Designing a nanobody against a bacterial FHA domain-containing protein

An aspartate sits on a strand of this bacterial FHA domain-containing protein, its charge set among nonpolar side chains and arginines at the site the nanobody covers. Structures and mutation effects here all come from computation rather than experiment.

Target: MPENSAFLKGLTPEAKSALGGDMVEIKRFPFRVGRESRMFAPPSPVPDSRRRSDSTPNNDLYLIELGPLLNVSRVHFLIDRQVSGYLLVDRGSACGTLVEGEHVGERKKGGSRPLHHSDVIIVGTSESRYVFKFLILDKP

Starting nanobody: QVQLQESGGGLVQAGGSLRLSCAASGSISSSNSMGWYRQAPGKQREFVAISLSEGADDAGSVKGRFTISRDNAKNTVYLQMNSLEPEDTAVYYCNVIVGLRNYWGQGTQVTVSA

Predicted starting complex, target first:
């Protein structure tokens, strides 16, 4: 059984707003993160036929982005707990996920890497407004 | 060490189906994540699907068409591919994560003809 708890800490105002505070405990794994569907999405000249299904994203944490330039995909990354530690998986995002400056994914490449205490996660490119710190704390 | 052996690739017409298998041997347990990636000629690797400690996840581009499943007794992961399209043509690679390290198979070719 794990002797620690995992947390996400918001490092930007947008990240804190998404968490509903400075920090949240991750109680269930896999923990999925992605962009919320835009309420006022502009009309698209491209018909939905290029995508076989545009079902509602399945996320535990939803990030809000407004405007035309998006860093966060509706299906972006997840964190999973394994016997030997924690894993970050980019779920085939368009802009990728940065972990301690290392690119994970982009252009649907996806990928995974270990996730360690105090790793900084940027959701998208270095221009993203969503920056988190992953924390592993001993259980009280 | 971990060794991975993919199988089940081949030539199929558009609209058809294939089932890929990947058997893992060596120091591996049911809690180790296994998944599939693909690489078409001249393109970068692309995430397809992953079986996790609990449940699974897949890329949006294959959602509804591909299903990953796992037989823990055999340490084998499967990729059921339905409604295949020519753009699914690629070498499909099995991946397993053990001790937070990535291990890769040799790949299996899937070719979807119009």
């Amino acid at each position: 059984m794990p002797e620690n708890s995992a947390f996400l800490k918001g490092l930007t105002p947008e990240a804190k707003s998404a968490l509903g505070g400075d920090m949240v405990e991750i109680k269930r794994f896999p923990f999925r993160v992605g962009r919320e569907s835009r309420m006022f999405a502009p009309p698209s000249p491209v018909p939905d036929s290029r995508r076989r299904s545009d079902s509602t994203p399945n996320n535990d944490l939803y990030l809000i982005e407004l405007g035309p330039l998006l860093n966060v995909s509706r299906v972006h990354f997840l964190i999973d707990r394994q016997v030997s530690g924690y894993l970050l998986v980019d779920r085939g995002s368009a802009c990728g996920t940065l972990v301690e400056g290392e690119h994970v994914g982009e252009r649907k490449k996806g990928g995974s890497r270990p996730l360690h205490h105090s790793d900084v996660i940027i959701v998208g490119t270095s221009e993203s407004r969503y920056v988190f710190k992953f924390l592993i704390l001993d259980k009280p | 060490q971990v060794q991975l052996q993919e199988s089940g690739g081949g030539l199929v017409q558009a609209g058809g189906s294939l089932r890929l298998s990947c058997a893992a041997s060596g120091s591996i347990s049911s809690s180790n994540s296994m998944g599939w990636y693909r690489q078409a000629p001249g393109k970068q690797r692309e995430f397809v699907a992953i079986s996790l400690s609990e449940g699974a996840d897949d890329a949006g581009s294959v959602k509804g068409r591909f299903t990953i499943s796992r037989d823990n007794a055999k340490n084998t992961v499967y990729l059921q591919m339905n409604s295949l399209e020519p753009e699914d043509t690629a070498v499909y690679y099995c991946n397993v994560i053990v001790g937070l390290r990535n291990y890769w198979g040799q790949g299996t070719q899937v070719t979807v003809s119009a």

Numbering is sequential along each chain and follows no antibody scheme. Mutations are always in the nanobody, and each design is compared with the current lead, initially the starting sequence.

What do I97V and N102S do in CDR3, where Ile97 rests against target Leu87 and Ser112, and Asn102 grazes Ser112?

Result: Predicted affinity increases, and this design becomes the current lead. Val97 keeps both contacts, Ser102 has no steady partner, and the framework gains packing against target Arg107 and Gly110. Smaller side chains may let the nanobody settle closer, though neither mutation is tested alone.

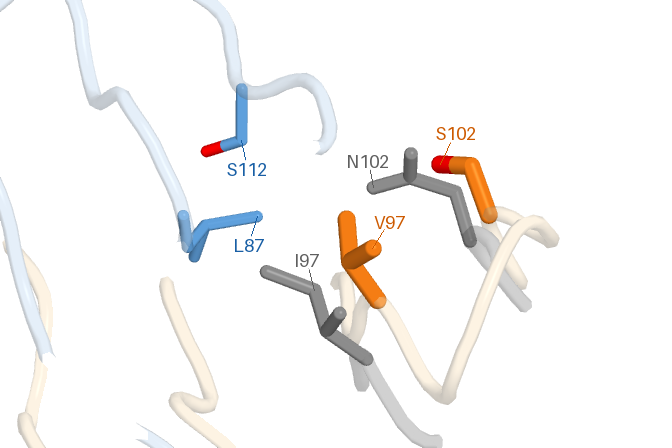
I97V and N102S near target Leu87 and Ser112, with old side chains gray, new ones orange and target residues blue. These views use one predicted model apiece and draw its polar contacts as dashes; the text counts only contacts that most of the models share.

How do L52K and A56P fare in CDR2? Leu52 lies against target Pro30, Leu78 and Asp80, while the Ala56 backbone hydrogen-bonds to target Arg32.

Result: The pair is predicted to impair binding severely, and no reliable complex emerges. Lysine may put a charge in a largely nonpolar spot, and proline may distort the loop.

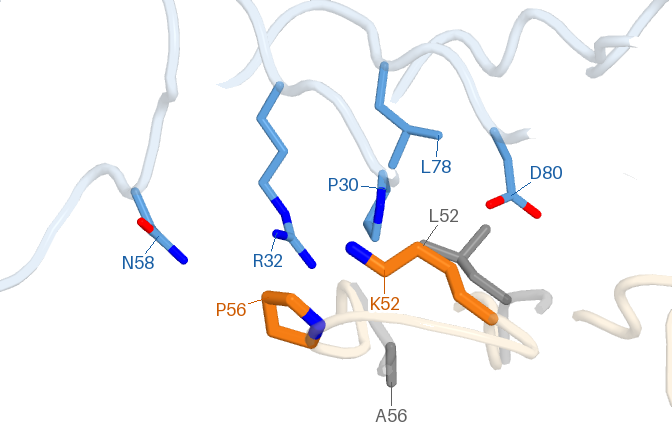
L52K and A56P laid onto the earlier pose, with target Pro30, Arg32, Leu78 and Asp80.

What follows from E54Y and D58I? Glu54 brushes target Phe29 and Pro30, and Asp58 has no steady contact.

Result: Predicted affinity is essentially unchanged, so the lead stays. Tyr54 only skims the same residues and Ile58 finds no partner, suggesting that both are peripheral.

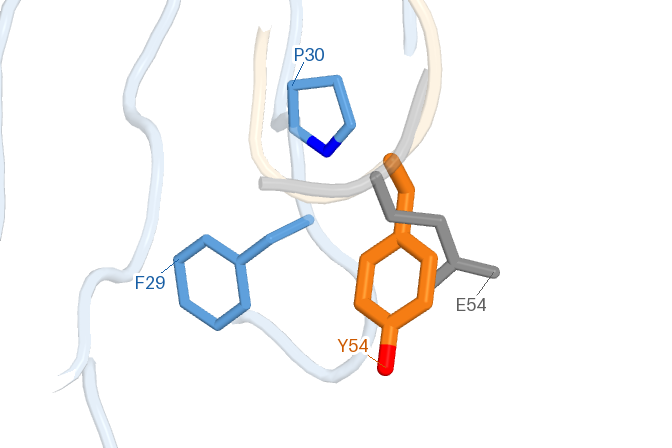
E54Y beside target Phe29 and Pro30.

What about S29A and L52M? Ser29 in CDR1 has no steady partner, while Leu52 meets target Pro30, Leu78 and Asp80.

Result: Predicted affinity decreases. Ala29 remains unengaged and Met52 keeps all three neighbors, but nanobody Ser33 and the Ser53 backbone lose hydrogen bonds to target Asp80. Branched leucine may seat the loop better than flexible methionine.

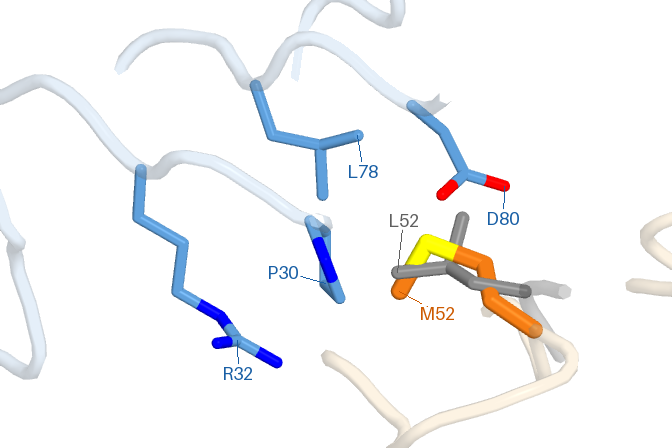
L52M among target Pro30, Arg32, Leu78 and Asp80.

What happens with N32H and V97N, given that Asn32 grazes target Gln82 and Val97 contacts target Leu87 and Ser112?

Result: Predicted affinity falls sharply. His32 has no stable contact, and Asn97 hydrogen-bonds to Ser112 but leaves Leu87. The new bonds probably do not repay the lost nonpolar packing.

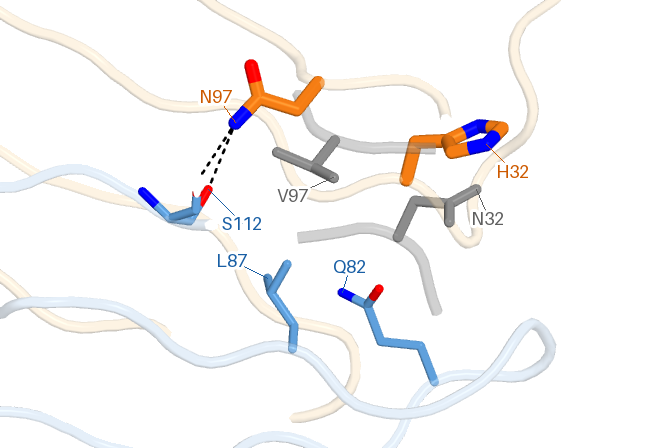
V97N and N32H with target Gln82, Leu87 and Ser112.

How does CDR1 respond to S29M and S33E? Ser29 is unengaged, and in the current lead Ser33 hydrogen-bonds to target Asp80.

Result: This design is predicted to impair binding greatly and yields no dependable pose. A plausible cause is repulsion between the longer, acidic Glu33 and Asp80.

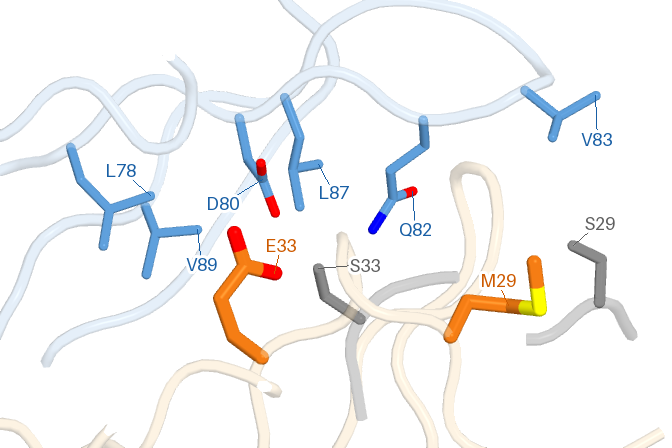
S33E and S29M, with target residues including Asp80, Gln82 and Leu87.

What comes of A56E and D58V, where Ala56 bonds to target Arg32 through its backbone and Asp58 has no regular partner?

Result: Predicted binding stays about level, and the lead is retained. Glu56 keeps the hydrogen bond, which needs no particular side chain, and Val58 stays out of contact.

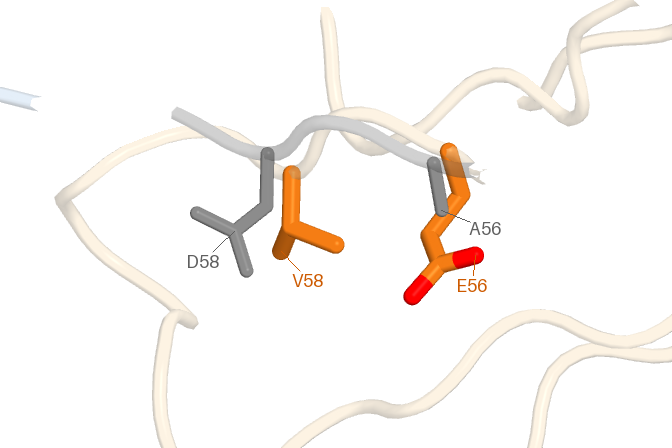
A56E and D58V, with no target residue close enough to be drawn.

What is the effect of E54Q and G99S? Glu54 skims target Phe29 and Pro30, and Gly99 in CDR3 skims target Pro114.

Result: The pair is predicted to improve binding greatly and becomes the current lead. Gln54 keeps its light contacts, Ser99 brushes target Ser84, and nanobody Leu100 gains packing on target Ser84 and Gly85, while Ser33 loses its bond to Asp80. Serine may steady CDR3, but the contacts do not fully explain the gain: the same Leu100 packing also appears in the S29A and L52M design.

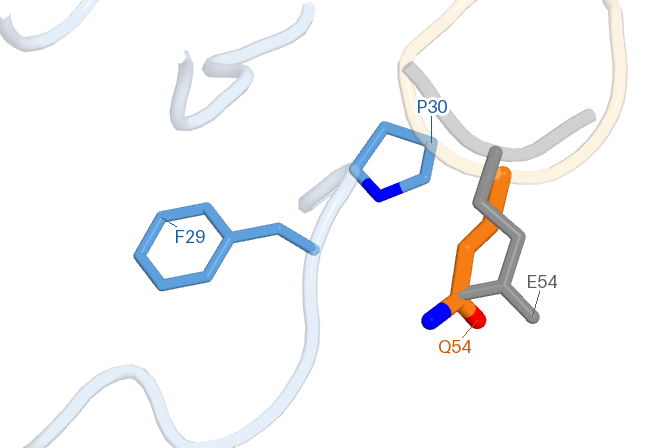
E54Q beside target Phe29 and Pro30.

How do I50M and Q54V perform in CDR2, where Ile50 rests on target Val89 and Gln54 lightly meets target Phe29 and Pro30?

Result: Predicted affinity drops steeply, with no trustworthy pose. Methionine may fit Val89 less snugly than isoleucine, although valine could also disturb the loop.

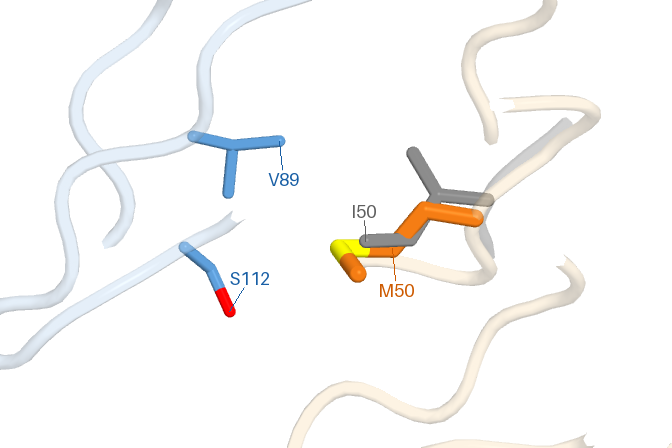
I50M near target Val89 and Ser112.

What do S33N and V97Q bring? Ser33 now grazes target Gln82 and Leu87, and Val97 sits against Leu87.

Result: A large loss of affinity is predicted, and the complex cannot be placed reliably. Two larger amides may be hard to accommodate beside nonpolar Leu87.

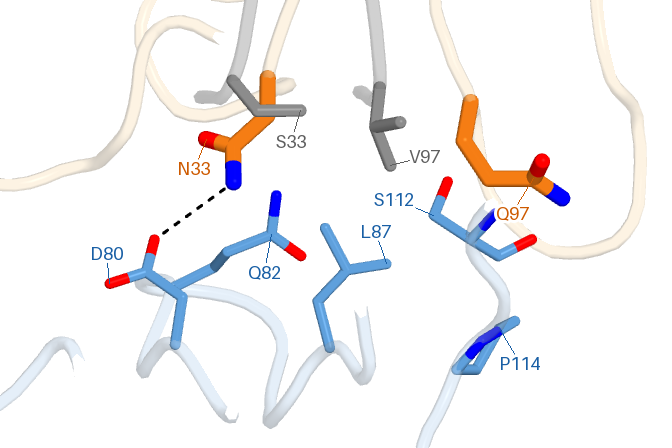
V97Q and S33N with target Asp80, Gln82, Leu87, Ser112 and Pro114.

What about S31H and L100W? Ser31 brushes target Asp80, Gln82 and Val83, while Leu100 lies across target Ser84, Gly85 and Pro114.

Result: These mutations are predicted to impair binding strongly. His31 leans on Val83, and Trp100 meets Pro114 and target His116 but gives up Ser84 and Gly85. The indole may be too bulky for leucine's niche.

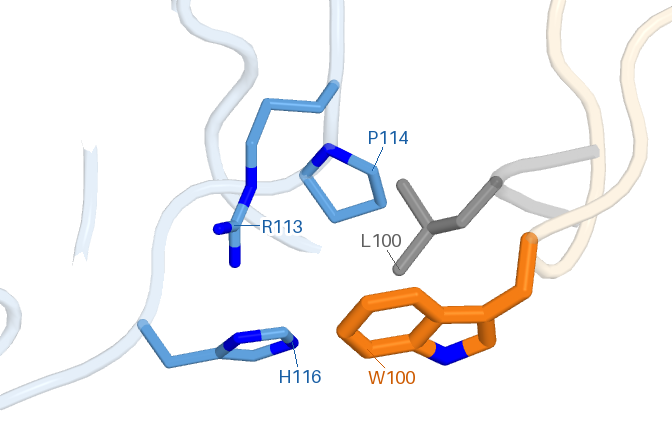
L100W with target Arg113, Pro114 and His116, the old nanobody laid onto the new pose.

What happens with S53T and D57H in CDR2? Ser53 hydrogen-bonds to target Asp80 through both backbone and side chain, while Asp57 forms salt bridges with target Arg32 and Arg91 and touches target Leu78.

Result: Predicted affinity decreases. Thr53 loses the Asp80 bonds, His57 lies against Arg32 and Leu78 without salt bridges, and nanobody Ala56 loses its bond to Arg32. Weakening both polar anchors at once is the likely cost.

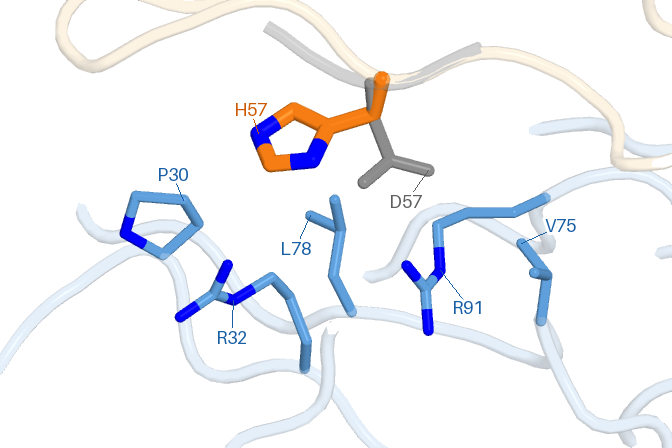
D57H among target Pro30, Arg32, Val75, Leu78 and Arg91.

How do Q54W and V97R fare, with Gln54 at the edge of target Phe29 and Pro30, and Val97 on target Leu87?

Result: Predicted affinity is much lower, and the nanobody adopts a different pose. Trp54 meets target Gly21, while Arg97 forms a salt bridge with target Glu36 and contacts target Ala18, Tyr62 and Ile64. A long, charged side chain probably fits poorly at Leu87.

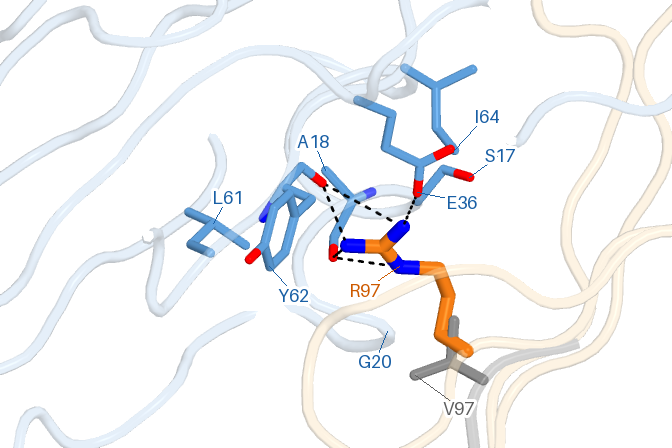
V97R with target residues including Ala18, Glu36, Tyr62 and Ile64, the old nanobody laid onto the new pose.

What follows from S29A and L100Q? Ser29 now brushes target Val83, and Leu100 covers target Ser84, Gly85 and Pro114.

Result: The design is predicted to impair binding markedly. Ala29 has no steady contact, and Gln100 keeps Pro114 and hydrogen-bonds to target His116. Like tryptophan, it abandons Ser84 and Gly85, suggesting that leucine's fit there matters.

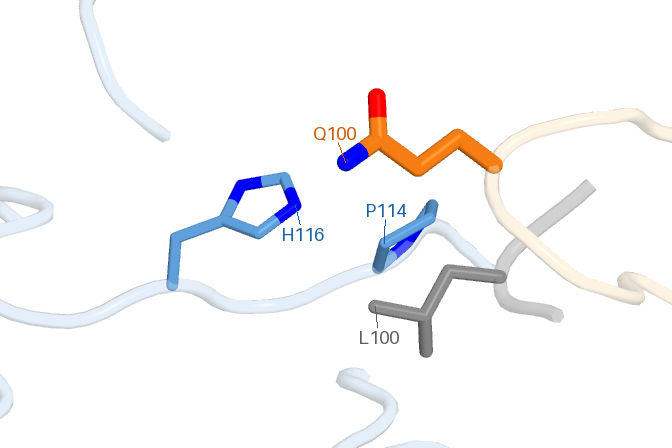
L100Q with target Pro114 and His116, the old nanobody laid onto the new pose.

What do S31T and D57P do? Ser31 skims target Asp80, Gln82 and Val83, and Asp57 pairs with target Arg32 and Arg91.

Result: Predicted affinity holds roughly steady, leaving the lead in place. Thr31 rests on Val83, the Pro57 backbone hydrogen-bonds to Arg32, and nanobody Asp58 takes over the salt bridge to that arginine. This rearrangement probably offsets the loss of Asp57.

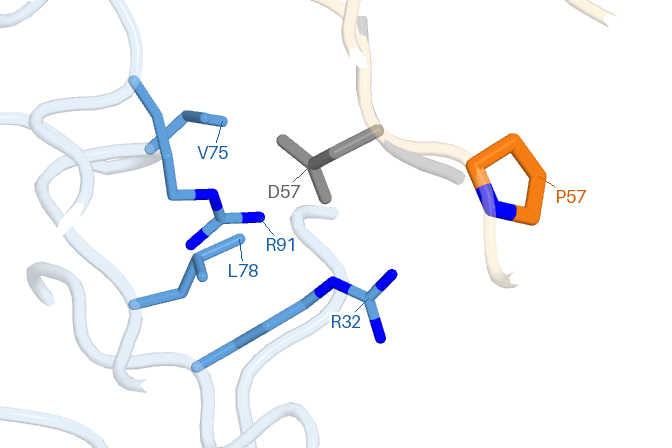
D57P with target Arg32, Val75, Leu78 and Arg91.

The best design overall carries I97V, N102S, E54Q and G99S. Its predicted affinity is far above that of the start, and its interface is modelled with confidence.

Its sequence: QVQLQESGGGLVQAGGSLRLSCAASGSISSSNSMGWYRQAPGKQREFVAISLSQGADDAGSVKGRFTISRDNAKNTVYLQMNSLEPEDTAVYYCNVVVSLRSYWGQGTQVTVSA

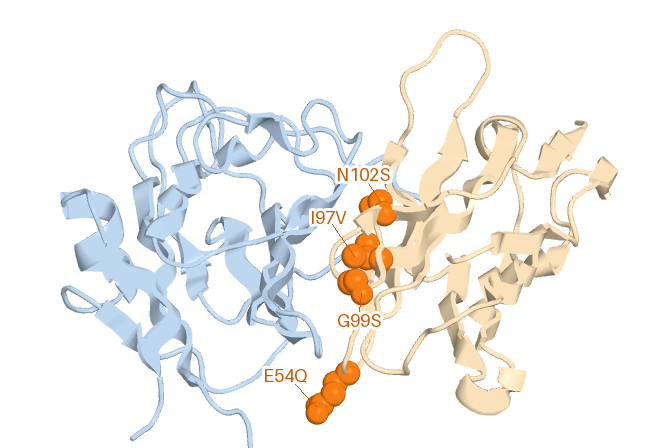
The whole final complex, with the target pale blue, the nanobody pale orange and side chains that differ from the start as orange spheres.

The predictions favor branched nonpolar side chains at the nanobody's main packing sites: Ile50 on target Val89, Leu52 on target Pro30 and Leu78, Val97 on target Leu87, and Leu100 across target Ser84, Gly85 and Pro114. They also favor Ser53 bonding to target Asp80 and an acidic side chain within reach of target Arg32, normally Asp57. Framework residues Tyr37, Arg45 and Phe47, never mutated here, hold the target's Arg91, Gly92 and Lys108 to Gly111. Gln54 and Ser99 are favored as a pair, while positions 56 and 58 accept some variety.

Because all mutations come in pairs, individual blame remains an inference. Still, the predictions argue against polar or charged residues at 97, tryptophan or glutamine at 100, methionine at 50 or 52, lysine at 52, and larger side chains at 33.